# Shaping a minibinder for a Dietzia DUF1795 protein

A phenylalanine on a helix, with acidic residues nearby, marks this site on the DUF1795 domain-containing protein from Dietzia. The site continues across strands and loops, and the binder has 77 residues.

Target sequence: MTSLFEFLDAGDRILEPLDDASLAQLDPGPGWRLVEQTAPVDNVAIWGHPGLYREGFQPTVIISLARVTPAVDRDTLLDRLADTAATLERWRVRATDRVEDGRGHLVSDTLGEFRVGPHELTASTLASVWQESGATVLRQVVVTTFTDQVTTHSGVLRALG

Starting binder: PPLGVLYGLLMAVKALLWQEARENAEAAREKLQEFLEKLRPHMSPEALEFLEREMLKFIDKLDKRRKERERREGRGR

The predicted pose of the binder on its target:
Amino acid sequence: MTSLFEFLDAGDRILEPLDDASLAQLDPGPGWRLVEQTAPVDNVAIWGHPGLYREGFQPTVIISLARVTPAVDRDTLLDRLADTAATLERWRVRATDRVEDGRGHLVSDTLGEFRVGPHELTASTLASVWQESGATVLRQVVVTTFTDQVTTHSGVLRALG
Amino acid sequence: PPLGVLYGLLMAVKALLWQEARENAEAAREKLQEFLEKLRPHMSPEALEFLEREMLKFIDKLDKRRKERERREGRGR
């Protein structure tokens, strides 16, 4: 599979997690609980939603930040990220949009369905890429929940985006 | 309740292991074990096992790609 990581490897790029302690200060909204002791790296923040736990799965919100050096084309990076998601079992894009904001960020918003074991899940992904002094920065917000709960997380991406 | 293993977590851990996985598979495996220990209180044993398997595949894949590059450069005789 040609993942984002295989693409970066072929291009001999350095992928560096970016530590940002402020990520854990963000608030994805009611019911979401920060998992402080499971943040294995400072470049990621993880929340679970215990109130929506069902059948061995707890919905999650993950924010991550990384830098790619030397810089890569923003559209190409987002395309490779989308290709990586396509490896998920029964991955099906329900909606996707890509727009440039007025600050040089290219922002992709994707709603994709997939399966993990018996669970029908939806990943709502906001991926932002921008160029900084010879590098490309990637910020991702991924909300994963049961597909029948998707409407409850639209506010999460707005809060964290 | 414990967290399940998800697309976003897999991506985050791969990014964290990236440099070691490209350069030194043994070091990457050691770093993976450190992360699994930090996650253990928060994940089911089944989820940790799945995460471990997926990250070992990732590490092995990059190790094979590195060895192929070294062969093409004449170092992997």

All structures and outcomes here are computed, and none has been checked by experiment.

## 1. F58V

Q: Binder Phe58, in helix 3, rests against target Phe5. With F58V, is binding predicted to drop?

A: No, it is predicted to stay level. Valine has no lasting target contact, but binder Met11 gains target Leu4 and Leu138, which may compensate. Phe58 stays.

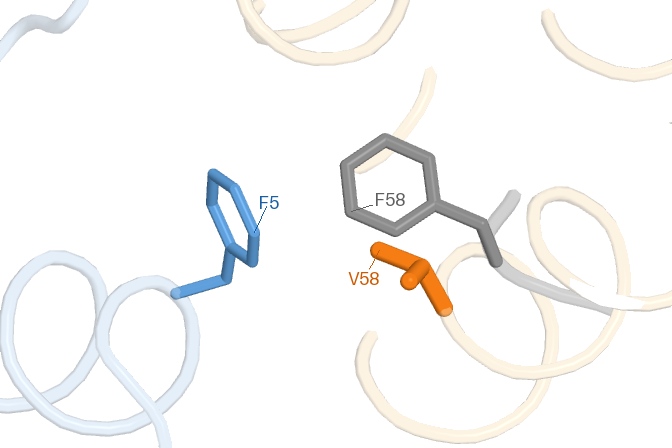
F58V beside target Phe5, with the old side chain gray, the new one orange and target residues blue. These views use one predicted model apiece and draw its polar contacts as dashes; the text counts only contacts that most of the models share.

## 2. A12T

Q: Binder Ala12, in helix 1, touches target Val44. If I introduce A12T, does predicted binding go down?

A: No, it holds steady. Threonine touches the same valine, suggesting room for a slightly larger residue but no reward. Ala12 stays.

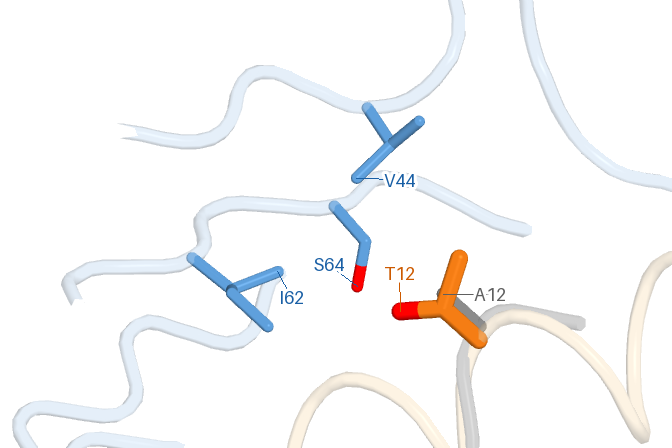
A12T near target Val44, Ile62 and Ser64.

## 3. Y7F

Q: Binder Tyr7, in helix 1, meets target Thr84, Ala85 and Leu88. Would Y7F beat the best design so far?

A: Probably not; they are predicted to be even. Phenylalanine keeps Ala85 and Leu88, so the hydroxyl seems dispensable. Tyr7 stays.

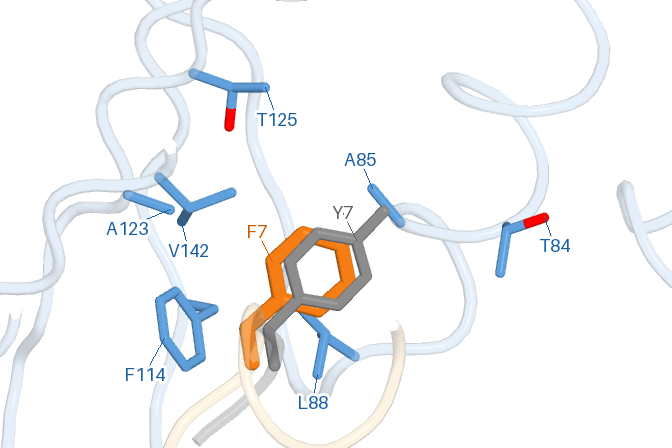
Y7F among target Thr84, Ala85 and Leu88.

## 4. L62H

Q: Binder Leu62, in helix 3, lies against target Asp9. Does L62H improve the binder?

A: It appears not; predicted binding is unchanged. Histidine touches target Phe5 instead, perhaps an even trade. Leu62 stays.

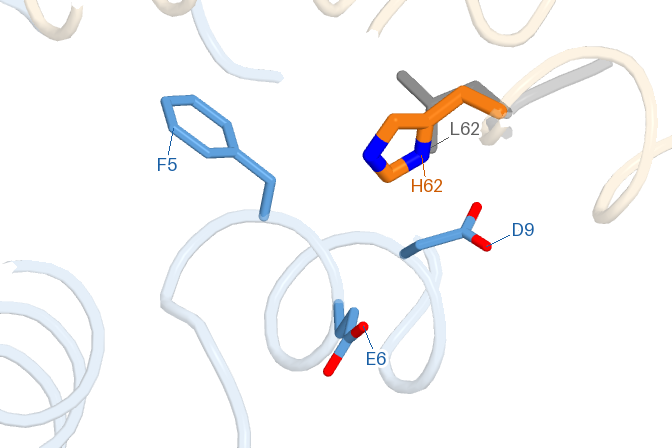
L62H beside target Phe5, Glu6 and Asp9.

## 5. P1I and G8R

Q: Binder Pro1, in the opening loop, touches target Pro50 and Tyr53, and its backbone hydrogen-bonds to Gln58. Binder Gly8, in helix 1, grazes target Ile62 and Val142. With P1I and G8R, is binding predicted to drop?

A: Yes, it is predicted to drop. Ile1 loses proline's contacts, and binder Leu3 and Leu6 also lose partners. Arg8 hydrogen-bonds to target Gln140 but presses against nonpolar Ile62 and Val142. A loosened loop or a poorly accommodated charge could be responsible. Neither swap is kept.

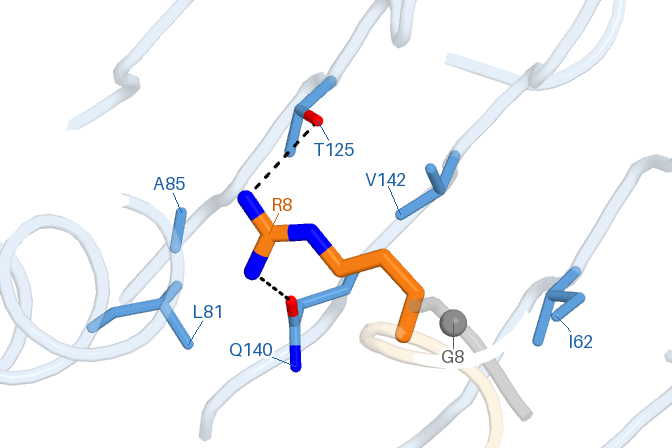
G8R among target Ile62, Gln140 and Val142.

## 6. W18V

Q: Binder Trp18, in helix 1, covers target Phe5, Leu8, Asp9 and Leu15. If I introduce W18V, does predicted binding fall?

A: No, it holds steady. Valine retains only Phe5 and Leu15, which may supply much of the useful hydrophobic contact. Trp18 stays.

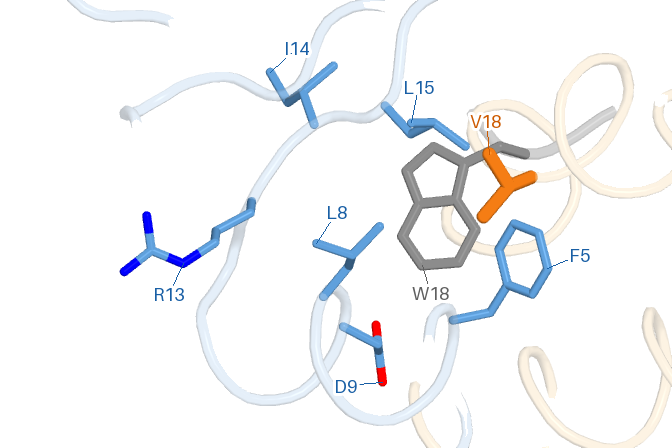
W18V against target Phe5, Leu8, Asp9 and Leu15.

## 7. K38R

Q: Binder Lys38, in helix 2, leans on target Pro40. Would a K38R candidate bind better?

A: Probably not; the prediction is a tie. Arginine also reaches target Ala39, but one long, positive side chain apparently serves as well as the other. Lys38 stays.

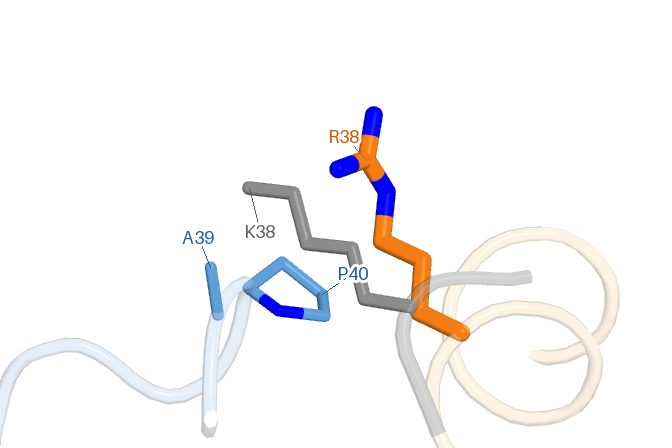
K38R beside target Ala39 and Pro40.

## 8. A15I

Q: Binder Ala15, in helix 1, touches target Leu15. Is the binder improved by A15I?

A: It appears so; predicted binding rises. Isoleucine reaches target Phe5, and its larger hydrophobic side chain probably fills spare space. Binder Gln19 also gains a hydrogen bond to the target Leu15 backbone, and binder Pro2 meets target Tyr53. A15I is carried forward.

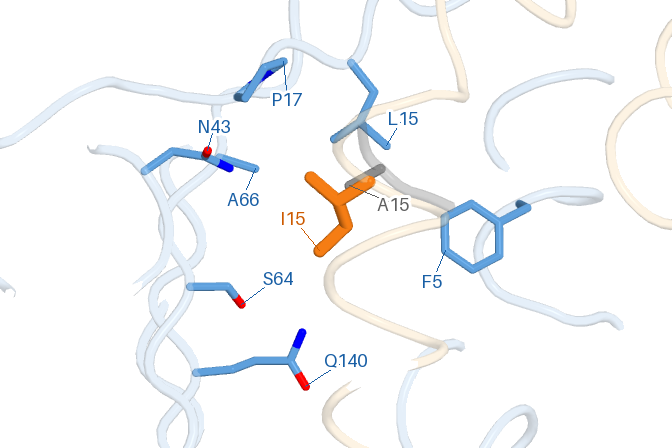
A15I among target Phe5, Leu15 and Pro17.

## 9. W18Y

Q: Binder Trp18 now spans target Phe5, Leu8, Asp9, Arg13, Ile14 and Leu15. Assuming W18Y is introduced, is binding predicted to drop?

A: No, it is predicted to rise. Tyrosine gives up Arg13 and Ile14, keeps the rest and hydrogen-bonds to the Asp9 backbone. Neither tryptophan nor valine makes that bond, so it plausibly explains the gain. W18Y is carried forward.

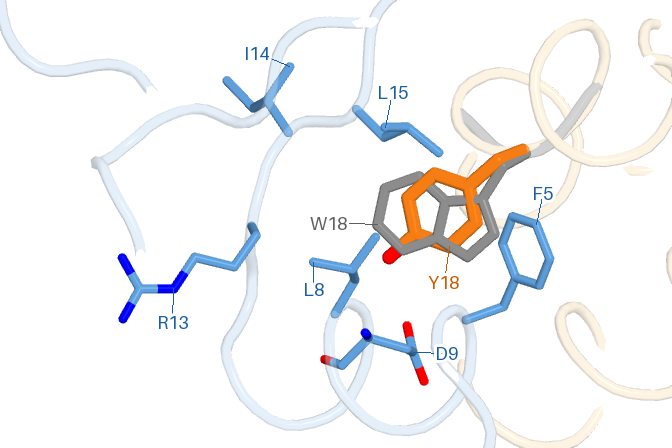
W18Y against target Phe5, Leu8, Asp9 and Leu15.

## 10. Y7W

Q: Binder Tyr7 still meets target Thr84, Ala85 and Leu88. If I introduce Y7W, does predicted binding weaken?

A: No, it stays level. Tryptophan touches the same residues, suggesting that this largely nonpolar patch accepts any of the rings tried. Tyr7 stays.

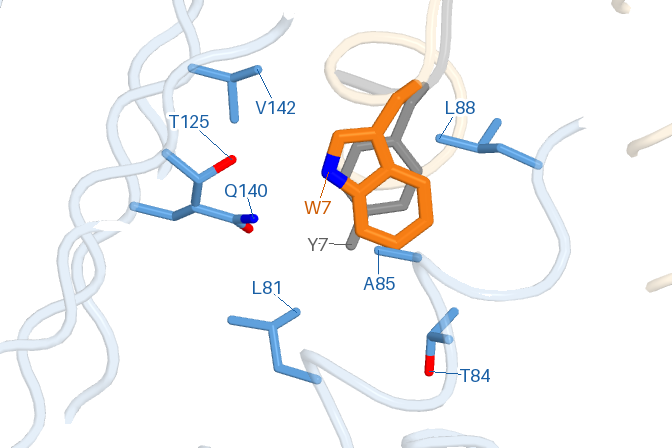
Y7W among target Thr84, Ala85 and Leu88.

## 11. P1M and L3F

Q: In the binder's opening loop, Pro1 contacts target Pro50, Tyr53 and Gln58, while binder Leu3 touches target Val35. Would P1M with L3F beat the best design so far?

A: Probably not; they are expected to tie. Met1 lies against Tyr53 and hydrogen-bonds to it through its own backbone, while Phe3 only brushes target Gly56. The new bond may offset lost packing. Neither swap is kept.

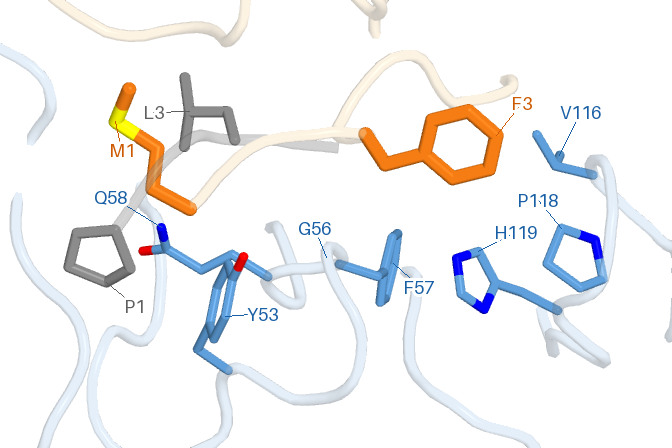
P1M and L3F near target Tyr53, Gly56 and Gln58, with the old binder overlaid on the new pose.

## 12. F35Q and L62F

Q: Binder Phe35, in helix 2, touches target Val41, and binder Leu62 touches target Asp9. Do F35Q and L62F improve the binder?

A: It appears so; predicted binding strengthens. Phe62 spans target Phe5, Glu6 and Asp9, while Gln35 only skims the target loop around Val41. Binder Lys38 gains a salt bridge to target Asp42, and binder Leu39 reaches Val41. The ring's broader coverage than leucine or histidine may help, as may the new loop contacts, but neither swap can be credited alone. Both are carried forward.

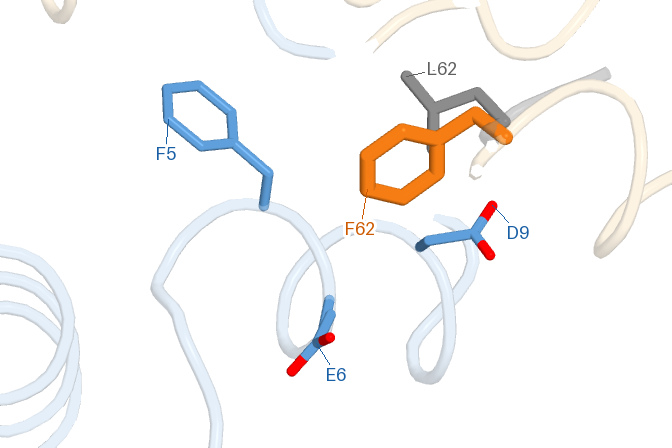
L62F beside target Phe5, Glu6 and Asp9.

## 13. K38Y and L39V

Q: In helix 2, binder Lys38 touches target Pro40 and pairs with Asp42, while binder Leu39 touches target Pro40 and Val41. With K38Y and L39V, is binding predicted to drop?

A: No, it is predicted to stay level. Tyr38 lies along target Gln37 through Pro40, and Val39 meets target Thr38. Wider packing may balance the lost salt bridge. Neither swap is kept.

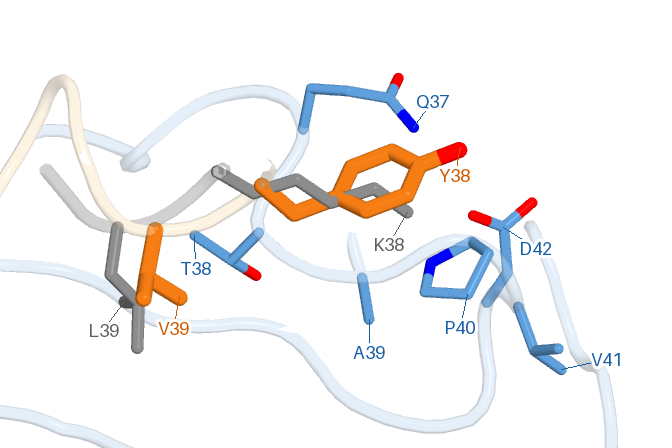
K38Y and L39V along target Gln37 through Asp42.

## 14. F50Y

Q: Binder Phe50, in helix 3, has no consistent target contact. If I introduce F50Y, does predicted binding go down?

A: No, it holds steady. Tyrosine finds no stable partner either, so its hydroxyl probably adds little. Phe50 stays.

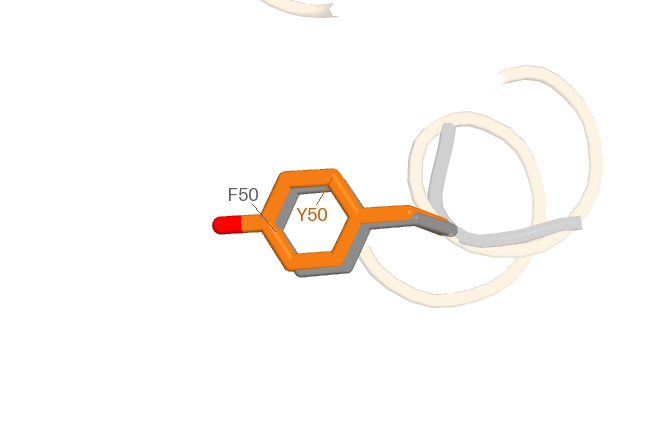
F50Y, with no target residue close enough to draw.

## 15. P2N

Q: Binder Pro2, in the opening loop, touches target Tyr53, and its backbone hydrogen-bonds to Gln58. Would a P2N candidate bind better?

A: Probably not; the predictions are even. Asparagine only grazes target Gly56 and Phe57, and binder Pro1 loses its contacts too. The contacts do not explain the tie. Pro2 stays.

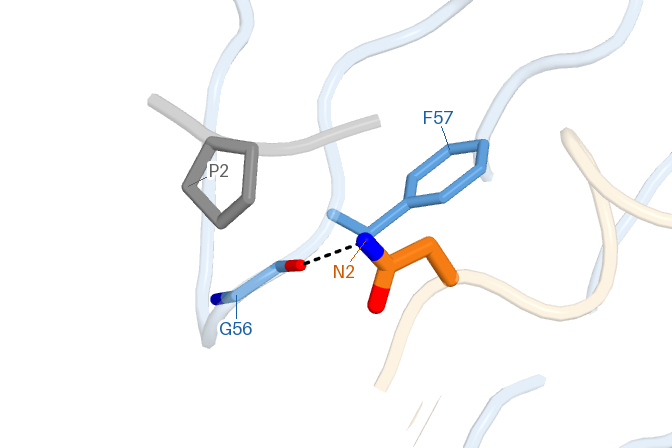
P2N near target Gly56 and Phe57, with the old binder overlaid on the new pose.

## 16. L39Q

Q: Binder Leu39 rests on target Pro40 and Val41. Is the binder improved by L39Q?

A: It appears not; predicted binding is about the same. Glutamine keeps Pro40 and hydrogen-bonds to its backbone, possibly making up for losing Val41. Leu39 stays.

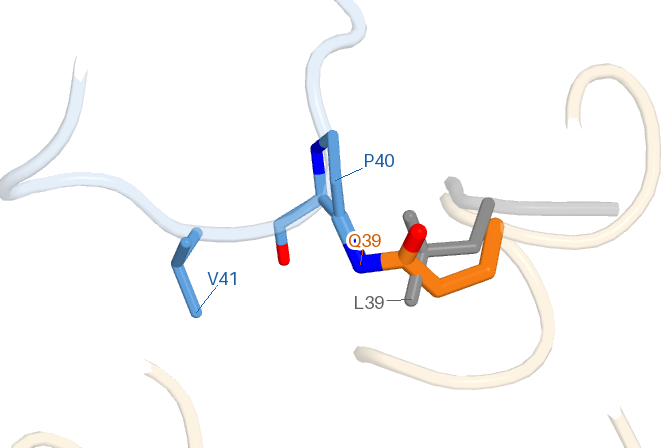
L39Q beside target Pro40 and Val41.

## 17. L6S

Q: Binder Leu6, in the opening loop, contacts target Phe57, Thr60 and Thr144. With L6S, is binding predicted to drop?

A: No, it is predicted to rise. Serine loses Thr60, but its neighbours gain: binder Leu3, Val5 and Tyr7 reach target Gln58, Val116 and Phe114, respectively. A smaller residue may let this stretch settle closer. L6S is carried forward.

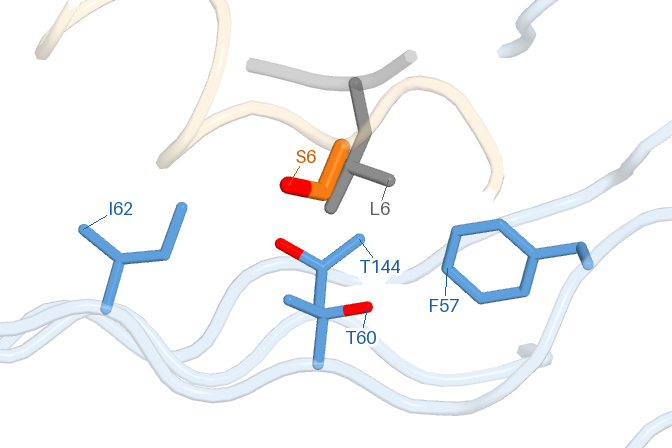
L6S among target Phe57, Thr60 and Thr144.

## What this target wants

The best design overall combines L6S, A15I, W18Y, F35Q and L62F, and ranks far above the start in predicted binding.

Final binder: PPLGVSYGLLMAVKILLYQEARENAEAAREKLQEQLEKLRPHMSPEALEFLEREMLKFIDKFDKRRKERERREGRGR

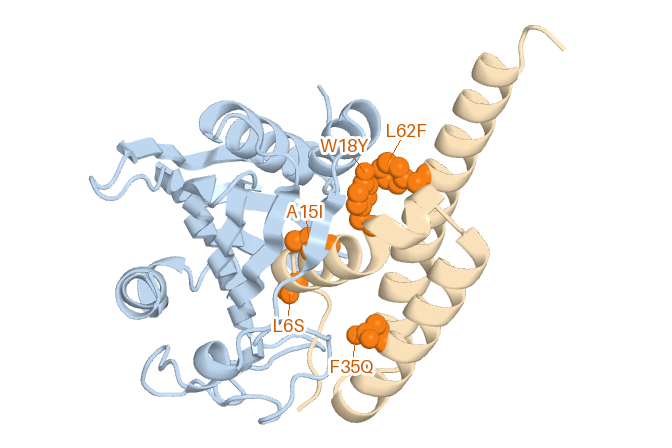
The final complex, with the target pale blue, the binder pale orange and side chains that differ from the start as orange spheres.

The predictions favor surrounding target Phe5, here with binder Met11, Lys14, Ile15, Tyr18, Phe58 and Phe62. They prefer a hydrophobic residue larger than alanine at binder position 15, and at 18 a ring whose hydroxyl can reach the target backbone. Alongside, binder Arg22, Arg65 and Arg69 form salt bridges with target Asp9, and binder Lys61 with target Glu6, though no candidate tests these charges.

Binder Phe62 and Gln35 are favored as a pair, with Gln35 hydrogen-bonding to target Asp42 in the final model. Small serine is preferred at binder position 6, while position 7 accepts different aromatic rings and positions 38 and 39 tolerate varied chemistry.

Extra bulk alone brings no predicted gain at binder positions 7 or 12. The combination to avoid is replacing Pro1 with isoleucine while putting a long, charged arginine at position 8, against the target's nonpolar strand residues.